# Side-chain swaps in a minibinder against an archaeal cofactor biosynthesis protein

The starting design was a 67-residue minibinder modelled against a dinitrogenase iron-molybdenum cofactor biosynthesis domain-containing protein from a Thermoproteota archaeon.

Target: MVRLVIPISRPRGFFSEIASKPGEIRQLAVVELGDTGALEEIGFLDTSNIHPEFLSEVFLELEPDAVLANPLDENAVALMLENGVVALAGDCKTLKDVIRAYLSGSLVPIVPWSDYDLERPLN

Starting binder: PIFSEDEFFAMADYVEENEELLKRVIQGDEDAIAEAEGELGEDPFRMVVELFAPKEGLIPSFKYRFN

Predicted complex (target, then binder):
């Protein structure tokens, strides 16, 4: 069972539009996926009354395995990674496309550049 | 009926691409129903209508299992 948390700018259920900036976030979609790719559940949490600087804590309280990090700044992404949450990015406009991209493995994990950077070549 | 992951997302794409036709379907327009059902087949048509109907409001949750 995998839990994804996906920031929503325009609620339209399965066709909700993805937030591209922290201030655009109006809801968090909570998607439960089975190990075989079964879509088990989608829930929505209204966050329109939460200041963007506090949203990272809401993400963590939902206990996600992964988040869509498109609207997150560097500090929020770092906080996700520190807490063992995978940060994913992709050029997706809707919740439908995010879920499809996740299931096909086409979302890209964001890693700290220092861990990925070749400043420590594999010698 | 059970749809593959690819079939399910194709039906979801159809919903996004055919909003005007599906609005007529929801309103009971017989020509729209015949067009959409003829294009999709009976079982995919039912799924498409189910995906479209909640689109205009908040959908708190749903469950679907892929084959």
């Amino acid at each position: 069972m995998v839990r994804l948390v996906i920031p929503i700018s325009r609620p339209r259920g399965f066709f909700s539009e993805i937030a591209s900036k922290p201030g655009e976030i109006r809801q968090l979609a909570v998607v439960e996926l089975g190990d075989t790719g079964a879509l088990e559940e989608i829930g929505f949490l209204d966050t329109s009354n939460i200041h963007p600087e506090f949203l990272s804590e809401v993400f963590l309280e939902l206990e996600p395995d992964a988040v869509l990090a498109n609207p997150l700044d560097e500090n929020a992404v770092a906080l996700m990674l520190e807490n063992g949450v995978v940060a994913l990015a992709g050029d997706c406009k809707t919740l439908k496309d995010v879920i499809r991209a996740y299931l096909s493995g086409s979302l890209v994990p964001i890693v700290p550049w220092s861990d990925y950077d070749l400043e420590r070549p594999l010698n | 009926p059970i749809f593959s992951e690819d079939e399910f997302f194709a039906m979801a794409d159809y919903v996004e691409e055919n909003e005007e036709l599906l609005k007529r379907v929801i309103q009971g327009d017989e020509d729209a129903i015949a067009e959409a059902e003829g294009e999709l087949g009976e079982d995919p048509f039912r799924m498409v209508v189910e995906l479209f109907a909640p689109k205009e409001g908040l959908i708190p949750s749903f469950k679907y299992r892929f084959n």

The binder's first helix lay across the target's F14–F15 loop and the helix carrying K96, I99, R100 and L103. Binder F9 sat between the two, while D13 and E16 formed salt bridges alongside. The binder's C-terminal loop and strand ran past target L39, E40 and I42.

All structures and binding effects here were computed, and none was measured. Each design was built on the baseline, the best design up to that point.

## 1. F9→Y + E16→M

Binder F9 packed against target F14, K96, I99, R100 and L103, while E16 lay on target F15 and paired with K96. The swaps were expected to lower affinity sharply, leaving the baseline unchanged. No reliable pose emerged. A hydroxyl in a greasy pocket or the missing salt bridge could each explain that.

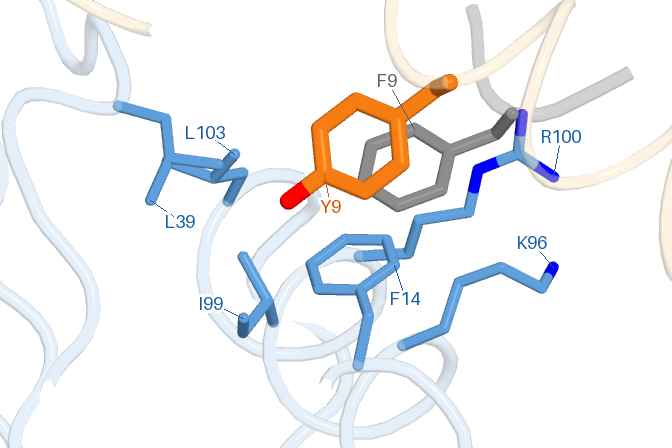
F9→Y near target F14, K96, I99 and L103, with the old side chain gray, the new one orange and target residues blue. Throughout, dashed lines are the polar contacts of just the one model drawn; the text goes by what most predictions agree on, which may be fewer bonds.

## 2. E5→Q + E56→V + R65→K

Binder E5 rested on target L103, E56 made no steady contact, and R65 formed a salt bridge with target E40. In simulations, this variant was predicted to bind far more favorably, and it became the baseline.

The pose shifted. Q5 packed on target L39 and L103 and hydrogen-bonded to the L39 backbone, plausibly because an amide can donate where a carboxylate cannot. V56 stayed clear, and K65 only grazed the target. The binder strand now paired its backbone with target I42 through Y64 and with E40 through F66. Binder Y64 also reached target F44, and S61 bonded to the backbone of target G13, although binder E19 lost its salt bridge to R12. The new strand register probably helped, but no single swap could be credited.

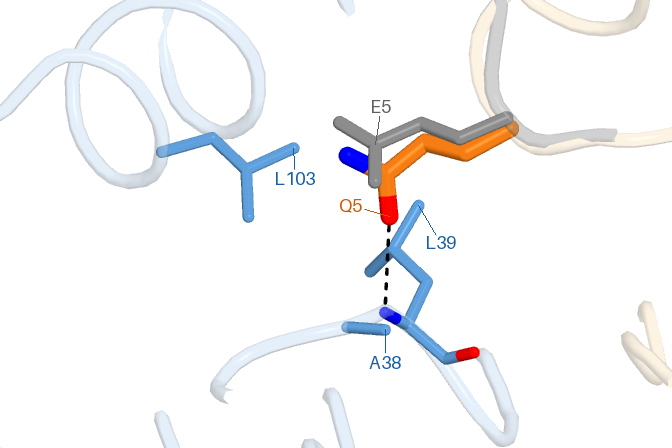
E5→Q beside target A38, L39 and L103, with the two poses superimposed.

## 3. E16→V + K55→F + S61→R

Binder E16 and K55 both touched target F15, with E16 also bridging to K96, and S61 bonded to target G13 beside F44. Predicted binding seemed far weaker than the baseline's, and the pose was uncertain. Valine could not keep the salt bridge, and arginine may have been too long for the serine's niche.

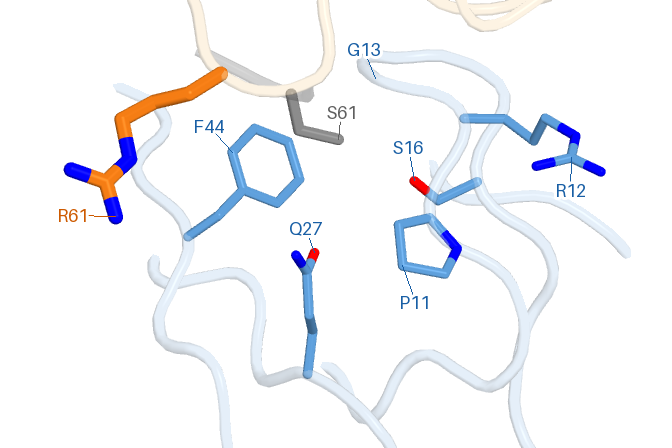
S61→R near target R12, G13 and F44, overlaid on the baseline pose.

## 4. F9→T + L51→E

Binder F9 filled the space between the target's loop and helix, while L51 brushed target F14 and F15. The model indicated severely impaired binding, with no dependable placement. Threonine would probably underfill the pocket, and glutamate would put a charge beside aromatic rings.

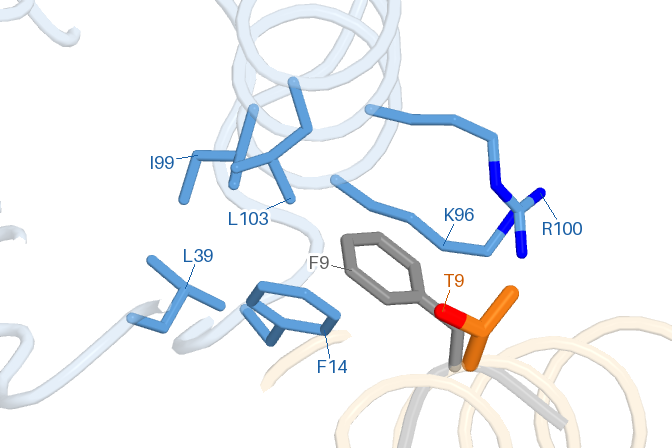
F9→T among target F14, L39, I99 and L103, overlaid on the baseline pose.

## 5. A12→Y + F62→L

Binder A12 sat against target F14, F15 and K96, whereas F62 only skimmed target I42 and F44. Should the binder carry both swaps, its affinity was predicted to fall steeply. The complex could not be placed with confidence. Crowding seemed a likely cause, since tyrosine needs much more room than alanine.

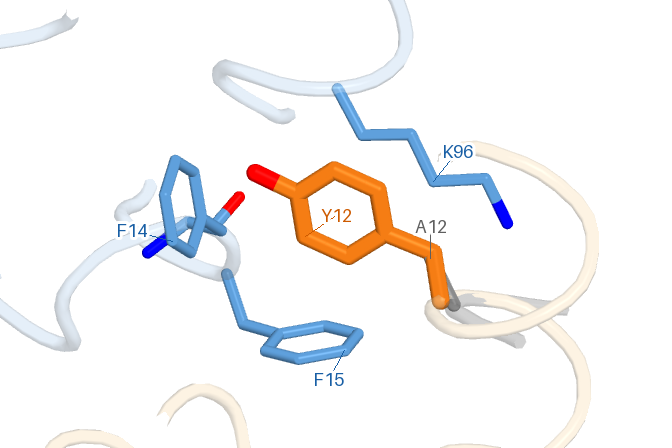
A12→Y beside target F14, F15 and K96.

## 6. A12→K + F66→K

These swaps replaced the same snug alanine and binder F66, which lay along target L39 through I42. With both lysines installed, the design was predicted to be a much inferior binder, without a trustworthy pose. K12 would bring bulk and like charge toward target K96, and K66 would give up aromatic packing.

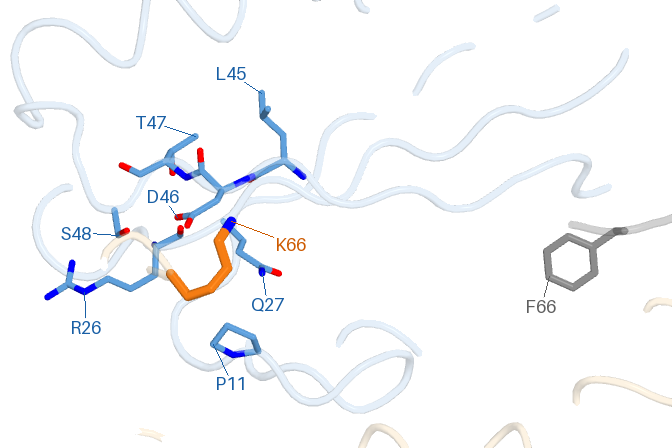
F66→K overlaid on the baseline pose, with target R26, Q27, L45 and D46 drawn.

## 7. P54→Y + K65→R

Binder P54 lightly touched target P11 through G13, and K65 grazed target E40 and E41. The pair was expected to reduce affinity greatly. No convincing pose was found, and such faint original contacts did not explain the loss.

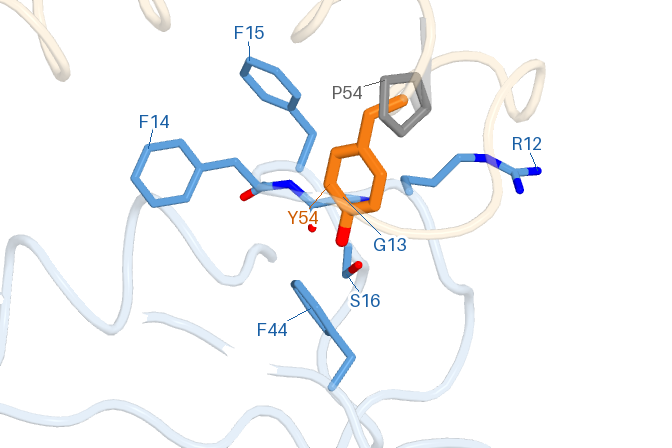
P54→Y near target R12, G13 and F15, overlaid on the baseline pose.

## 8. F8→L + F9→G + P54→K

Binder F8 and F9 both packed on target F14, with F9 extending to the target helix, and P54 bordered target R12. The simulated variant was predicted to bind far less favorably and had no well-defined pose. Glycine would empty the pocket and could loosen the binder's helix, while K54 would approach a like charge.

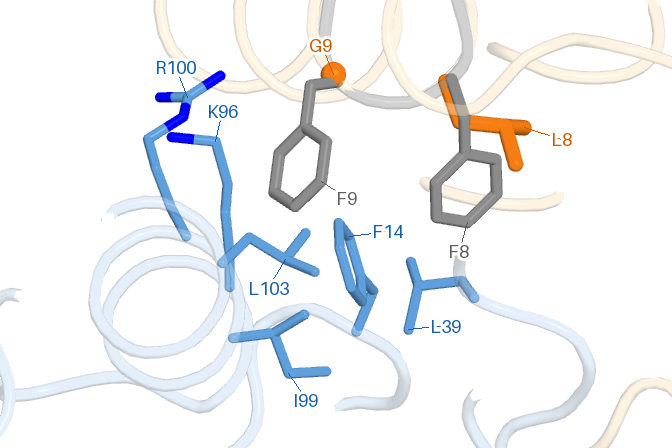
F9→G and F8→L near target F14, I99 and L103, overlaid on the baseline pose.

## 9. Q5→Y + F9→Y + Y64→D

Binder Q5 bonded to target L39, and F9 occupied its pocket. Y64 packed on target F14, I42 and F44 and hydrogen-bonded to the F14 backbone. Computed binding appeared far weaker than the baseline's, with the placement unresolved. Aspartate seemed poorly suited to that hydrophobic patch, though all three swaps disturbed close contacts.

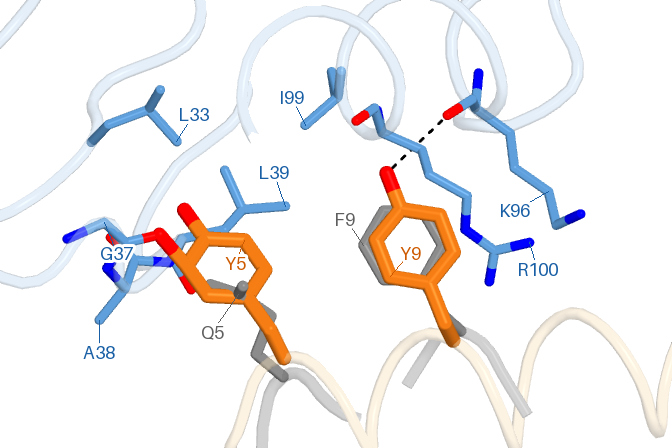
F9→Y and Q5→Y near target A38, L39, I99 and R100.

## 10. D13→E + V15→A + Y64→M

Binder D13 paired with target K96 and R100, V15 touched target F15, and Y64 lay among target F14, I42 and F44. The model reported heavily impaired binding.

E13 kept the salt bridges and A15 still touched F15. M64 retained its backbone pairing with target I42 but lost the tyrosine's packing and its bond to F14. Binder F8 and F62 gained some packing, while Q5, A12 and S61 lost contacts. Removing the tyrosine was the likeliest cause.

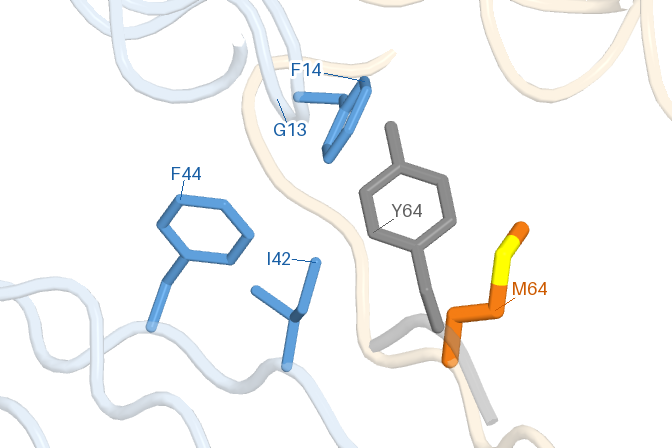
Y64→M among target G13, F14, I42 and F44.

## 11. F9→L + Y64→F + F66→Y

Binder F9 faced the target helix, Y64 bonded to target F14, and F66 covered target L39 through I42. With these swaps, affinity was forecast to drop sharply, and no credible pose remained. Even conservative changes may have spoiled the fit: leucine is smaller than F9, F64 lacks the hydroxyl that presumably bonded to F14, and Y66 adds one.

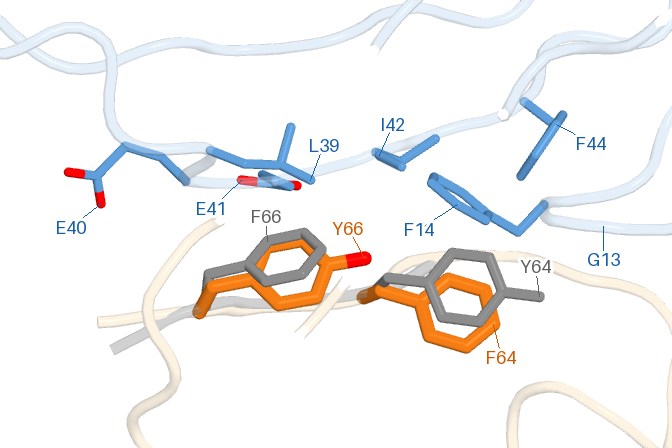
Y64→F and F66→Y along target F14, L39, E40, I42 and F44.

## 12. A12→I + F62→Y + Y64→E

Binder A12 nestled against target F14 and F15, while F62 skimmed the target I42–F44 surface that Y64 covered. The design was projected to be a far poorer binder, and its pose was unreliable. Extra bulk at position 12 and a charge replacing the ring at 64 were both plausible causes.

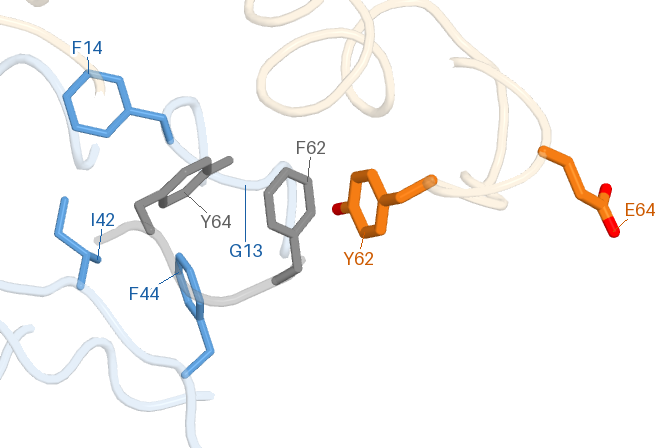
Y64→E and F62→Y near target F14, I42 and F44, overlaid on the baseline pose.

## 13. E16→N + K55→R

Binder E16 and K55 both packed on target F15, and E16 paired with target K96. The swaps were expected to weaken affinity markedly. The model settled on no firm pose. Like methionine and valine earlier, asparagine lacked the charge to pair with K96, though R55 may also have contributed.

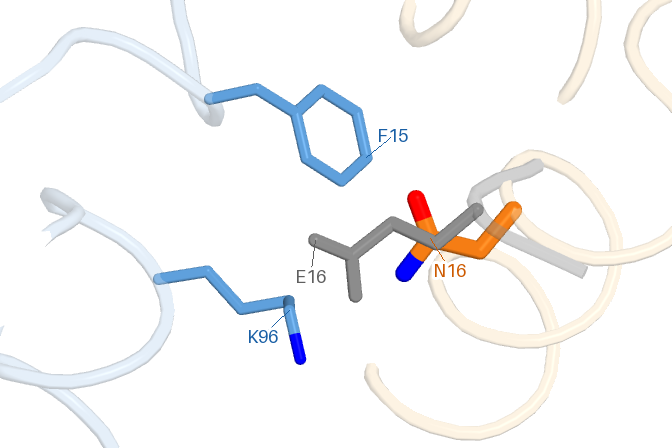
E16→N beside target F15 and K96.

## 14. E7→T + D43→E

Neither binder E7, in the first helix, nor D43, in the third, touched the target steadily. In simulations, the variant was predicted to bind more favorably, and it became the baseline. T7 and E43 made no steady contact either, so the interface did not explain the gain. An effect on the binder's own fold or charge was possible.

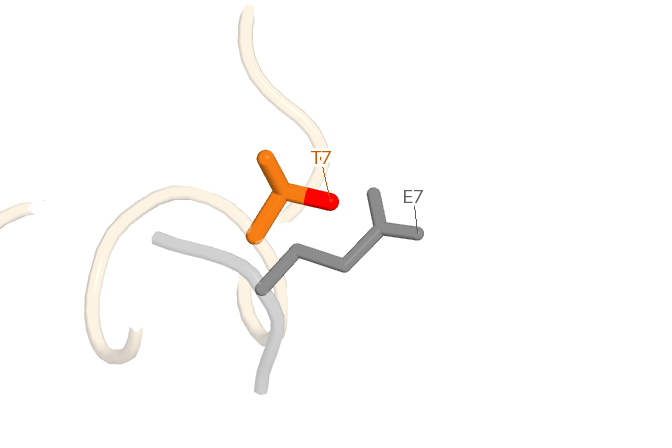
E7→T, with no target residue close enough to be drawn.

## 15. F8→L + F62→L + K65→R

Binder F8 packed on target F14, F62 skimmed target I42 and F44, and K65 grazed target E40 and E41. Predicted binding seemed weaker than the baseline's. Both leucines kept the same partners, and R65 gained a salt bridge to target E41. Perhaps the smaller side chains gave up more buried surface than the new charge pair could make up for.

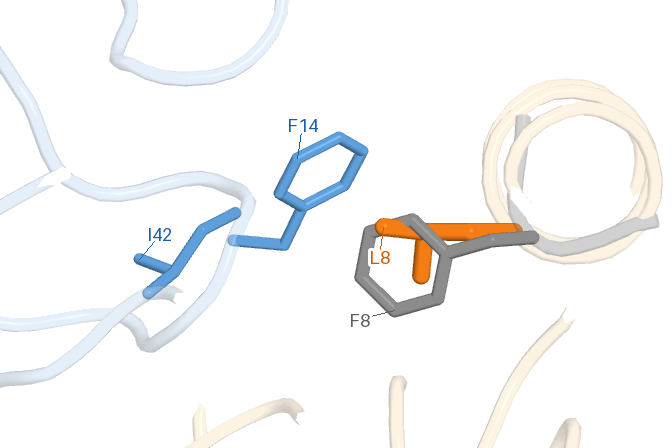
F8→L beside target F14 and I42.

## 16. Q5→Y + F9→Q + K63→Y

In this baseline, binder Q5 bonded to target L39, F9 packed on target F14, R100 and L103, and K63 paired with target E41. The model pointed to greatly impaired binding, without a secure pose. The swaps removed an amide donor and a charge partner and put a polar group in the F9 pocket, any of which might have mattered.

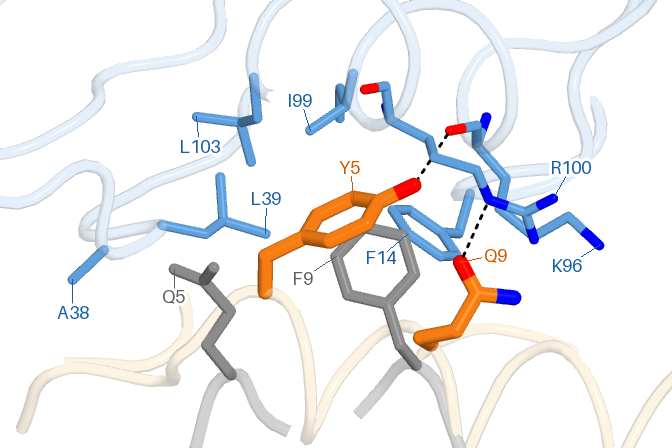
F9→Q and Q5→Y near target F14, L39, R100 and L103.

## 17. K55→V + S61→T

Binder K55 packed on target F15 and bonded through its backbone to R12, while S61 bonded to target G13. Should the binder carry both swaps, its affinity was predicted to fall. V55 packed on target R12 and F15, T61 stayed on F44, and binder P54 settled against G13, but both hydrogen bonds disappeared. The added packing apparently did not compensate.

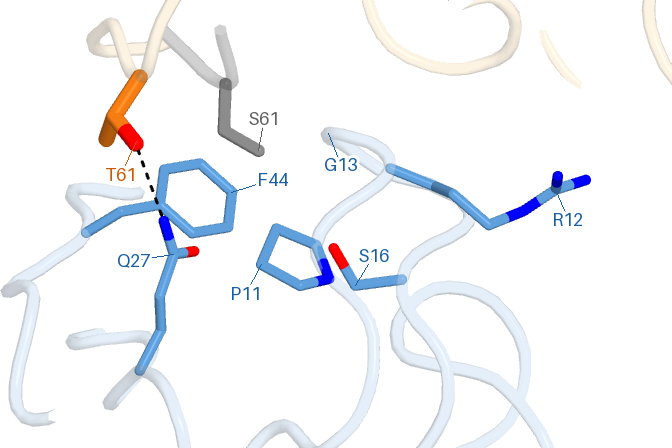
S61→T near target R12, G13 and F44.

## 18. Q5→V + L51→M + Y64→I

Binder Q5 bonded to target L39, L51 brushed target F15, and Y64 spanned target F14, I42 and F44. With these swaps installed, the design was modelled as a much weaker binder.

V5 touched target L103 and M51 reached F14. I64 kept the strand pairing and its contact with F44, but the hydrogen bonds to target L39 and F14 were gone. Binder F9, A12 and D13 also lost contacts with target L103, K96 and R100, respectively. Hydrophobic replacements apparently could not hold the binder as the polar groups had.

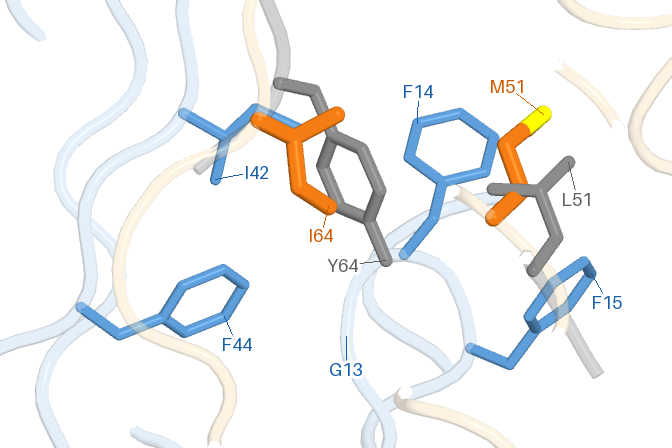
Y64→I and L51→M near target F14, F15, I42 and F44.

## 19. F8→Y + S61→T + F66→I

Binder F8 touched target F14, S61 bonded to target G13, and F66 lay along target L39 through I42. The swaps were expected to lower affinity substantially, and the pose was indeterminate. Since T61 had appeared in a milder loss earlier, altering the two phenylalanines may have added to the damage.

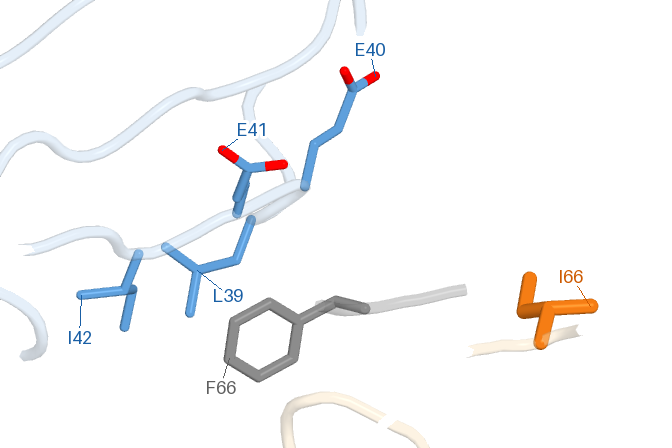
F66→I along target L39, E40, E41 and I42, overlaid on the baseline pose.

## What the target wants

Design 14 was the best overall, carrying E5→Q + E7→T + D43→E + E56→V + R65→K. It was predicted to bind far better than the start, with a confidently modelled interface.

Final binder: PIFSQDTFFAMADYVEENEELLKRVIQGDEDAIAEAEGELGEEPFRMVVELFAPKVGLIPSFKYKFN

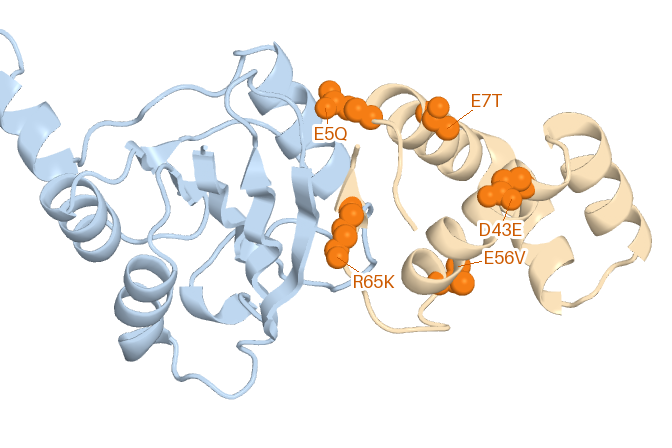
The whole final complex, with the target pale blue, the binder pale orange and side chains that differ from the start as orange spheres.

Because swaps always came in groups, the preferences at single positions remain inferences. On the binder's first helix, the predictions favored phenylalanines at 8 and 9 against target F14, a small residue at 12, and acids at 13 and 16 facing the target's K96–R100 patch. They also favored glutamine at 5, bonding to the backbone of target L39.

Toward the binder's C-terminus, they favored lysine at 55 over target F15, serine at 61 beside target G13, and lysine at 63 opposite target E41. The strand did best paired with the target's backbone at E40 and I42, with phenylalanine at 66 and tyrosine at 64, which supplied both a ring and a hydrogen bond.

The predictions argued against replacing binder F9 or Y64, even conservatively, and against enlarging A12, removing the charge at 16, or trading hydrogen bonds to the target's backbone for hydrophobic bulk.